# Designing a minibinder against LptC

The target is the LPS export ABC transporter periplasmic protein LptC from Catalimonadaceae.

Target sequence: MTRWFYIWAFSIAAGLLWSCDDDSQSADTFKEYEGPVSETFNTEVLYSDSAQVRIKLQAQRQLQYESGDQDFPEGIYIEFFNEEGAKTTSIKANQGHYSKEENKYTATGNVVVKNLESGEKLETEVLHWERNKHSINTDRYVEIESEGGIFMGEGLEANEDFSSWEILEPTGDLLLN

Starting binder: QPLSEEEKKQRLKEFARRARAEEEAEGVPPEENETLQIIFIDGDDDEPVPQVNNAVYRQRLLQLYRELFQQQ

Predicted complex (target, then binder):
Amino acid sequence: MTRWFYIWAFSIAAGLLWSCDDDSQSADTFKEYEGPVSETFNTEVLYSDSAQVRIKLQAQRQLQYESGDQDFPEGIYIEFFNEEGAKTTSIKANQGHYSKEENKYTATGNVVVKNLESGEKLETEVLHWERNKHSINTDRYVEIESEGGIFMGEGLEANEDFSSWEILEPTGDLLLN
Amino acid sequence: QPLSEEEKKQRLKEFARRARAEEEAEGVPPEENETLQIIFIDGDDDEPVPQVNNAVYRQRLLQLYRELFQQQ
């Protein structure tokens, strides 16, 4: 008999007070519980097009909120796969956030993207993956290491498999061979 | 008769629902938690496959997915 559910801060009583009457009700509305309703560990999310896993997300710790949002305070690691099932791209970061409303992941802190087919490597501090747009983007400073040199600038737009990318405002040196 | 894509997805959902119900009834200690969720990107599914939080159910869900979608 095991009634022990994991460390669920959400077992704290919901702060939903009666929408009763009047006056000073603003204090009660500010007490609505907005913390996580679930905490899970060693998380893996597989995005599949039925026949193949196309994207695999891994995180050591996942917090889920009543809104459907998620936090990954101990980092995220994301792998993208082509139609042959080969890994093409990886994204690693110190923290992550998923917005249910936007269907968008945001990777934060020492973000590293590796394109395993080209050998290119991108580094930045914040990166967004907008699933509905099939887009990887940021408005922050980026550095991309490539065979042709190091490309630098502010902002980036790329497709999900990082096979095509554009720095929006290039500013750095190109190191030529 | 081979199963349709929708029937395959329904079998995954049904397995995950049962696994979640057993997990809720028995509990899963945090140190034993291994969570898996499978999300289909080729449709706007109104009900996703429930995530499972137990290593045994994770392995079984993965195996069922492979058998339904990746075996001939």

All structures and changes in binding described here were computed, and none was measured.

## 1. I41->K and Y65->M

Binder I41, just past strand 1, lay against target Y47 and D49 and shared a backbone hydrogen bond with S48. Binder Y65, on helix 2, hydrogen-bonded to target S48 and touched V53. The double mutant scored far below the starting design and could not be placed reliably on the target. Methionine lacks the tyrosine hydroxyl and lysine puts charge in a hydrophobic contact, so either could have been responsible.

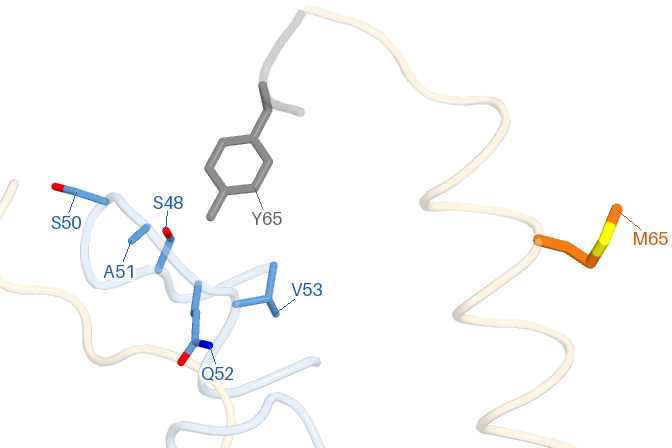
Y65->M overlaid on the earlier pose near target S48 and V53, with the old side chain gray, the new one orange and target residues blue. In every panel, a dashed line is a polar contact in that particular model; the text follows the consensus of the predictions, so the two can differ.

## 2. E5->R and E34->R

Binder E5, on helix 1, had no lasting target contact, and loop residue E34 only grazed target F41 and N42. With arginine at both, computed binding went up, and this became the best design so far. R5 reached target S50, and R34 settled against N42. The longer side chains may have helped, as may removing negative charge near an acidic target.

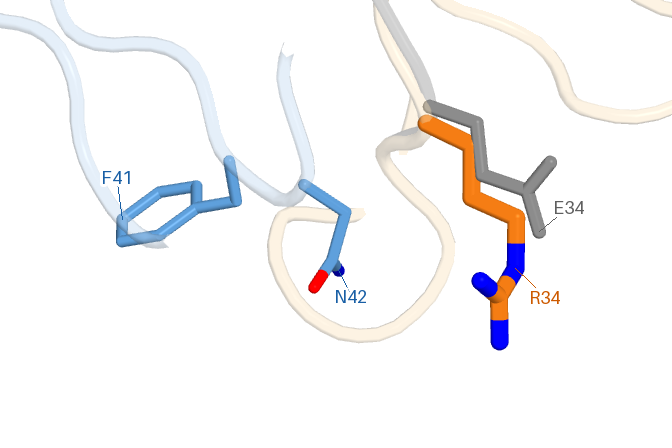
E34->R beside target F41 and N42.

## 3. K9->P and F69->Y

Binder K9, on helix 1, brushed target S50, and F69, on helix 2, rested against the same serine. Together the mutations were predicted to be very harmful. P9 had no stable target contact, Y69 moved to target A51, and binder R5 and F40 both lost S50. Proline may have distorted helix 1, though the added hydroxyl at 69 could also have mattered.

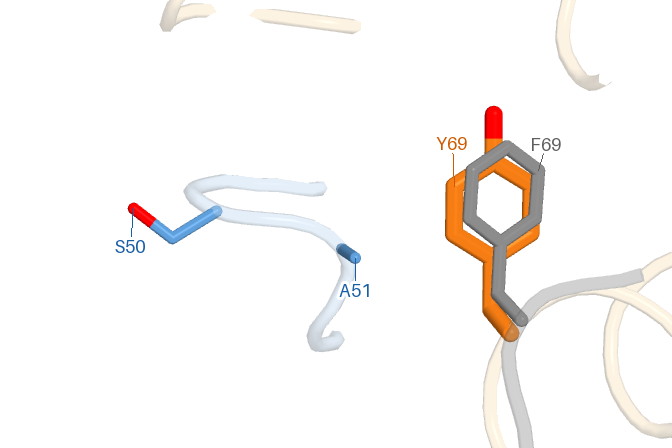
F69->Y beside target S50 and A51.

## 4. R5->W, T35->R and Y65->D

Binder T35, in strand 1, touched target T40 and T43 and made backbone hydrogen bonds with F41, N42 and E44. Binder R5 contacted target S50, and Y65 held S48 and V53. Computed binding fell steeply. The pose shifted: W5 met target R54 and F81, D65 formed a salt bridge with target K56, and R35 made no lasting contact. The new interactions apparently could not replace the strand pairing lost at 35.

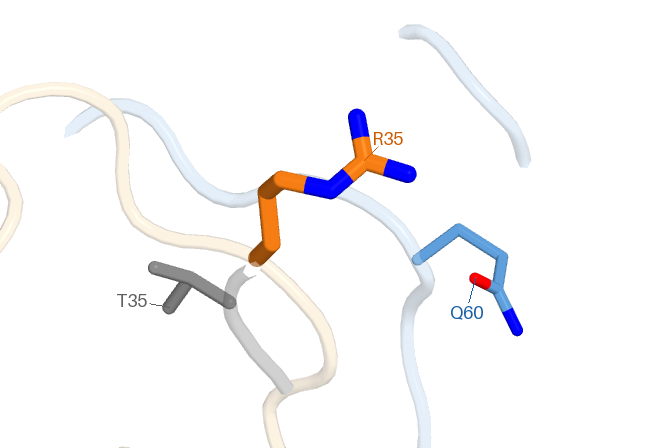
T35->R near target Q60, with the old binder overlaid on the new pose.

## 5. Q37->M and F40->A

Both positions are in binder strand 1. Q37 paired through its backbone with target E44 and L46 and touched V45, while F40 covered target S48 and S50. This design scored far below the best design so far, and its position on the target was uncertain. Methionine can make the same backbone bonds, so losing the phenyl ring is a plausible cause, though it was not isolated.

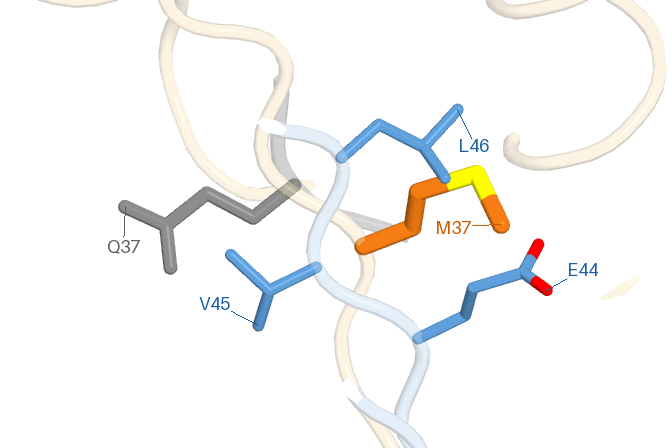
Q37->M overlaid on the earlier pose beside target E44, V45 and L46.

## 6. T35->Y, I41->D and Q51->V

Binder T35 and I41 held opposite ends of the strand pairing, with I41 now touching target Y47, S48, D49 and R54. Binder Q51, in a loop, hydrogen-bonded to target Q64. The combination was predicted to be severely harmful, and no dependable complex emerged. Aspartate at 41 would face target D49, and tyrosine may be too bulky at 35.

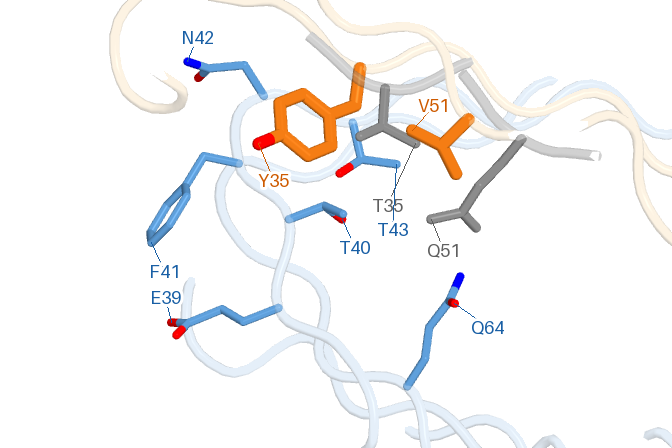
T35->Y and Q51->V with target residues E39 to T43 and Q64.

## 7. R5->L, N33->H and L36->E

Binder N33, in the loop before strand 1, lay against target T40 and F41 and hydrogen-bonded with F41 and N42. Binder L36 touched target E44 and L46, and R5 touched S50. Computed binding dropped sharply, leaving the binding mode unresolved. Glutamate at 36 seems poorly suited to both neighbours, one acidic and one hydrophobic, and histidine may not reproduce the asparagine's bonding.

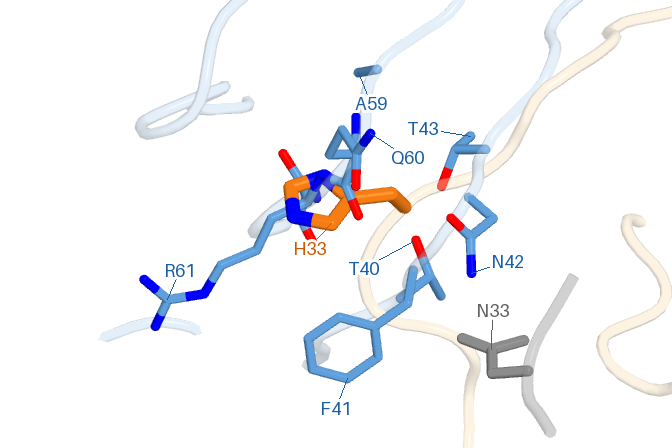
N33->H overlaid on the earlier pose near target T40, F41 and N42.

## 8. K9->P, D42->L and N53->H

Binder loop residue D42 sat against target D49 and hydrogen-bonded to S50. Binder K9 and N53 made only glancing contact, with target S50 and T40 respectively. The design scored far lower and had no trustworthy pose. Leucine cannot hydrogen-bond through its side chain, and the helix proline was again a suspect, as in design 3.

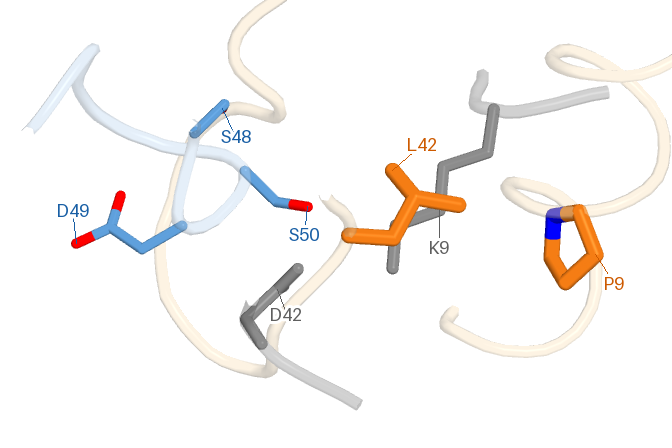
D42->L and K9->P near target S48, D49 and S50.

## 9. F40->V and R58->E

Binder F40 covered target S48 and S50. Binder R58, on helix 2, formed a salt bridge with target E44 and hydrogen-bonded to the backbone of N42. Computed binding went down a long way, and the binder found no convincing placement. Valine offers less surface than phenylalanine, and glutamate at 58 would be expected to repel target E44.

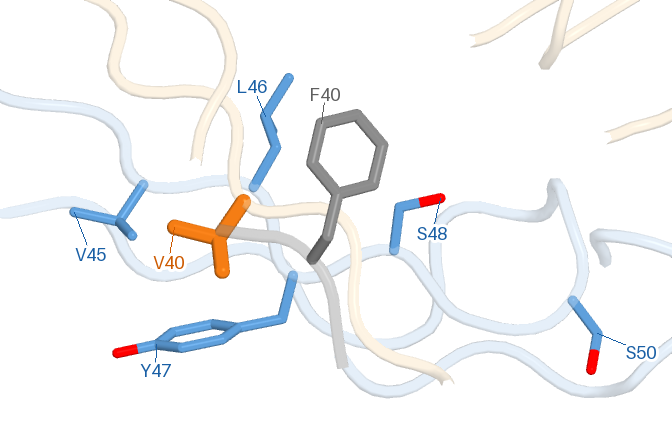
F40->V near target L46, S48 and S50.

## 10. Q51->A and Y65->F

Binder Q51 hydrogen-bonded to target Q64, and Y65 to target S48 while also touching V53. The pair was predicted to be highly harmful, and the complex could not be modelled with confidence. Phenylalanine keeps the ring but lacks the hydroxyl, which hints that the bond to target S48 mattered, although the bonding group at 51 was removed too.

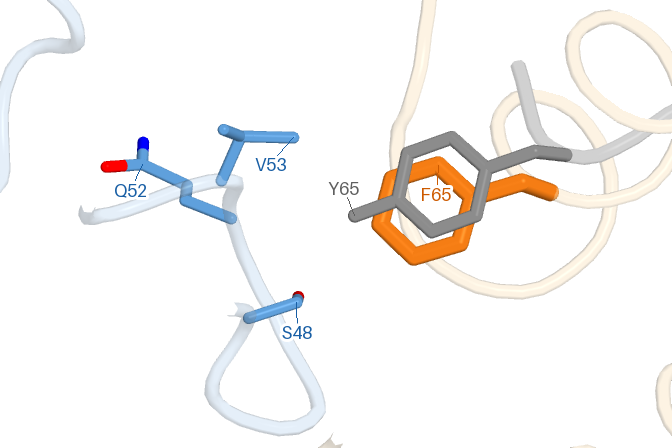
Y65->F beside target S48, Q52 and V53.

## 11. K9->S, P30->N and L36->R

Binder K9 skimmed target S50, loop residue P30 leaned on target F41, and L36 lay across target E44 and L46. The result scored far below the best design so far, with no settled binding mode. Arginine might have paired with target E44, but any such benefit was not enough. Hydrophobic contact with target L46 or F41 may have been the larger loss.

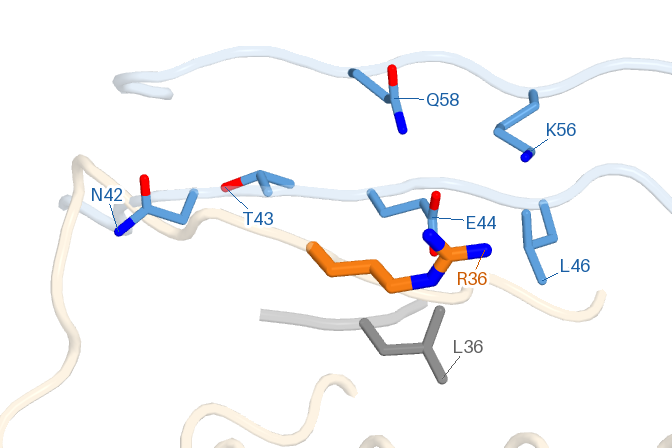
L36->R overlaid on the earlier pose near target E44 and L46.

## 12. I41->M, Q51->P and R58->A

Binder I41 touched target Y47, S48, D49 and R54, Q51 bonded to target Q64, and R58 engaged target N42 and E44. Computed binding went down, though less than in the preceding design. M41 kept the backbone bond to target S48 and traded R54 for I55, while P51 and A58 lost touch with the target. Binder R34 took over the salt bridge to target E44, but R5, F40 and D42 all lost interactions with target S50. That loosening may explain the decline.

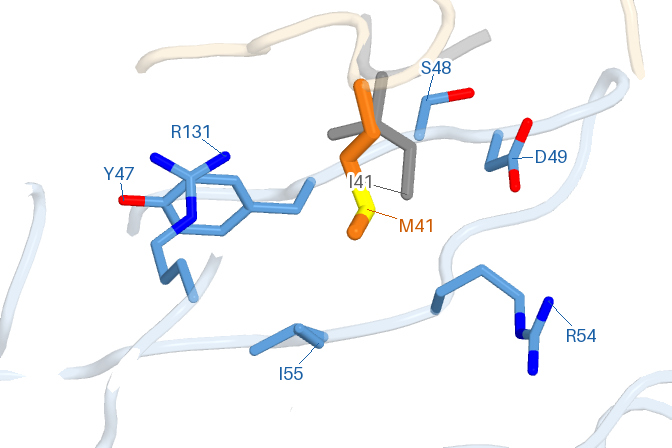
I41->M among target Y47, S48, D49, R54 and I55.

## 13. P30->W, L36->H and I38->S

Binder L36 and I38, on the same face of strand 1, both contacted target L46, and P30 rested on target F41. These mutations were predicted to be strongly harmful and left the pose in doubt. Two polar replacements probably stripped the hydrophobic cover from target L46, and tryptophan may also have disturbed the loop.

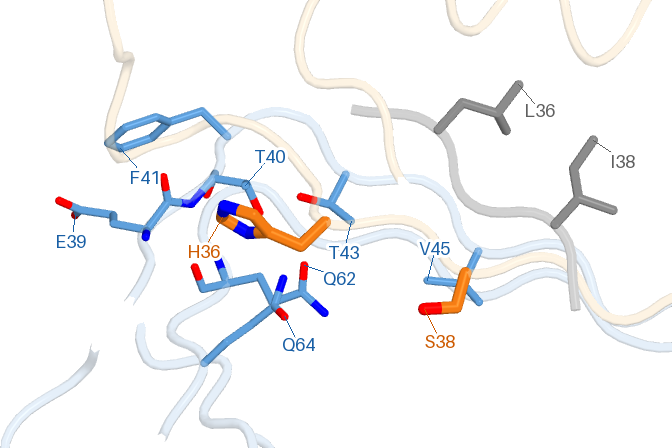
L36->H and I38->S overlaid on the earlier pose, with target F41, T43 and V45 among the residues drawn.

## 14. R34->T, L36->I and I39->R

Binder I39 lay against target V45 and Y47 and paired through its backbone with L46 and S48. Binder R34 touched target N42, and L36 touched E44 and L46. The design scored much lower, and no reliable arrangement was found. Isoleucine at 36 is a mild change, so a charged arginine on the hydrophobic V45 and Y47 surface seems the likelier problem.

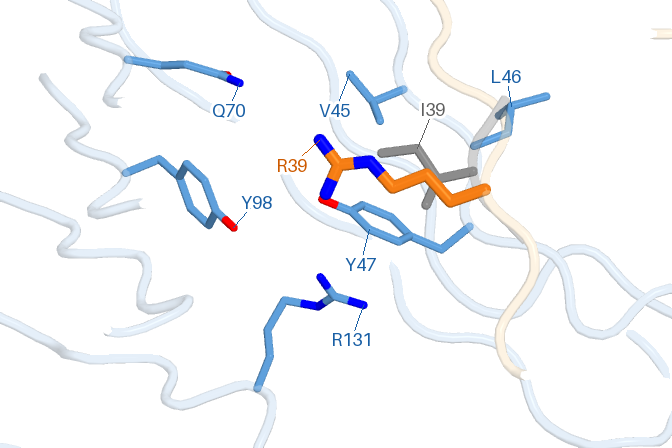
I39->R overlaid on the earlier pose near target V45, L46 and Y47.

## 15. D42->E and Q51->T

Binder D42 contacted target D49 and hydrogen-bonded to S50, while Q51 bonded to target Q64. Computed binding fell heavily. E42 still bonded to target S50 but brought its charge close to D49, and T51 made no lasting contact. Binder F40 and F69 both left target S50, with F69 moving to A51. These modest changes do not readily explain so large a drop.

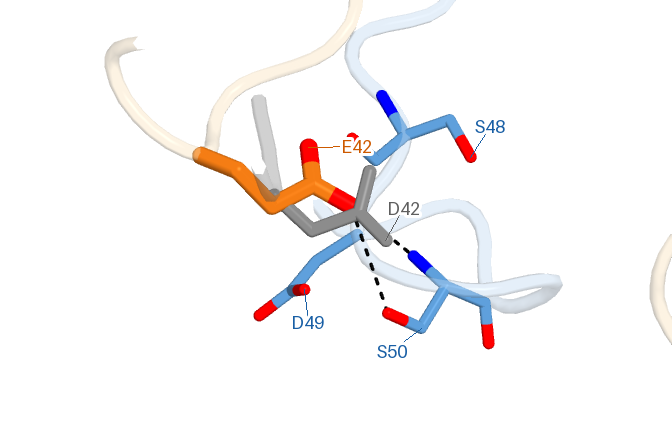
D42->E beside target S48, D49 and S50.

## 16. R5->Y, E24->A and P48->E

Binder R5 touched target S50, whereas E24, on helix 1, and P48, in a loop, had no regular target contact. The three mutations were predicted to be helpful, and this became the best design so far. Y5 lay against target A51 and hydrogen-bonded to its backbone. A24 stayed off the interface, E48 grazed target K100, and binder D46 gained a salt bridge with target R131.

The grip on the A51 loop and the charge pairing are both plausible sources of the gain. It came even though binder D42 sat close to the like charge of target D49 and binder Q37, F40 and I41 each shed some contact.

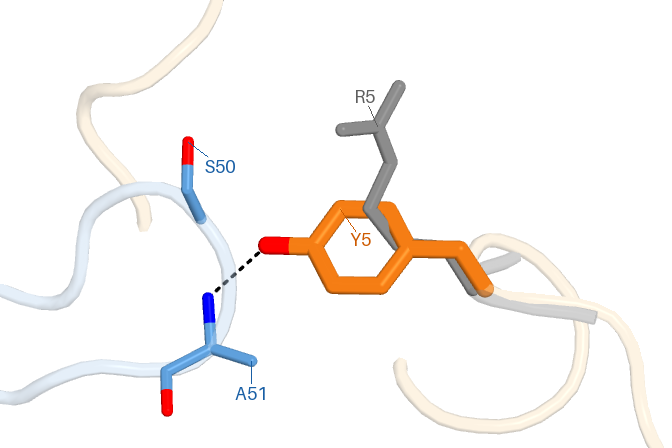
R5->Y beside target S50 and A51.

## 17. R34->H, Q51->P and R58->A

Binder R34 now only grazed target F41 and N42, Q51 still bonded to target Q64, and R58 kept its salt bridge with target E44. The mutations were predicted to be harmless but no improvement, and were not carried forward. H34 lightly touched target F41, N42 and E44, while P51 and A58 had no persistent contacts. The bonds made by Q51 and R58 therefore seemed dispensable here. That casts suspicion on I41->M in design 12, although the backgrounds differed.

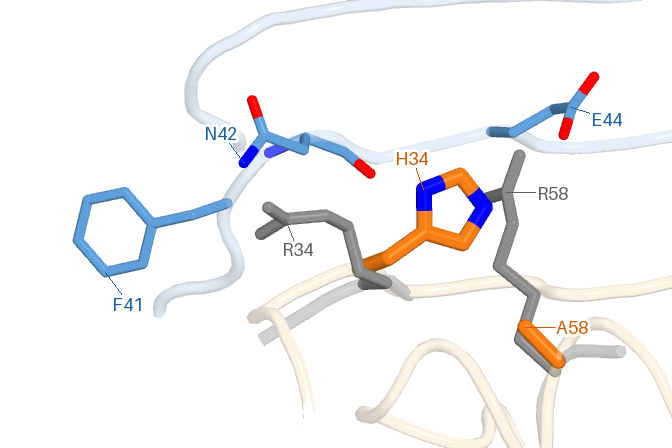
R34->H and R58->A near target F41, N42 and E44.

## The best design and what the target wants

Design 16 was the best overall. It scored far above the start, with a confidently predicted interface, and differed from it by E5->Y, E24->A, E34->R and P48->E.

Final binder: QPLSYEEKKQRLKEFARRARAEEAAEGVPPEENRTLQIIFIDGDDDEEVPQVNNAVYRQRLLQLYRELFQQQ

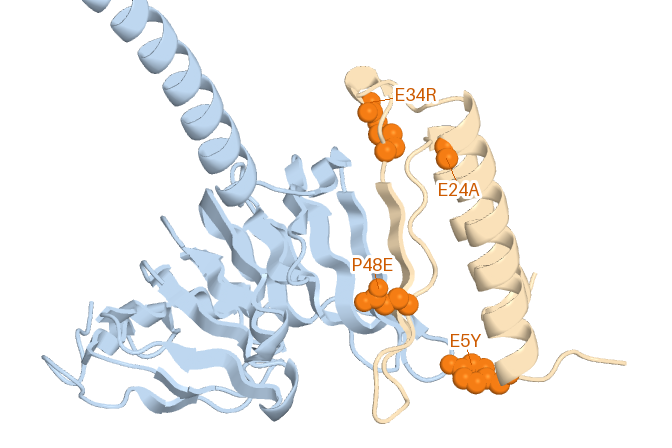
The final complex, with the target pale blue, the binder pale orange and side chains that differ from the start as orange spheres.

The predictions favor a binder strand, roughly positions 35 to 41, that pairs through its backbone with target F41 to S48. Along it they favor a small threonine at 35, hydrophobic L36 and I38 over target L46, I39 and I41 around target Y47, and an aromatic F40 by target S48. Binder N33 hydrogen-bonds at one end, and Y65 supplies a ring and hydroxyl for target S48 and V53. Every design that altered one of these residues scored lower, but mutations always came in groups, so individual contributions remain inferred.

The predicted gains came from the edges: arginine at 34, tyrosine at 5 reaching target A51, and acidic loop residues facing target K100 and R131. Binder Q51 and R58 appeared replaceable in at least one setting. The predictions argue against charged or polar residues at the strand's hydrophobic positions, bulky ones at 35, proline at 9, and replacing F40, D42 or Y65.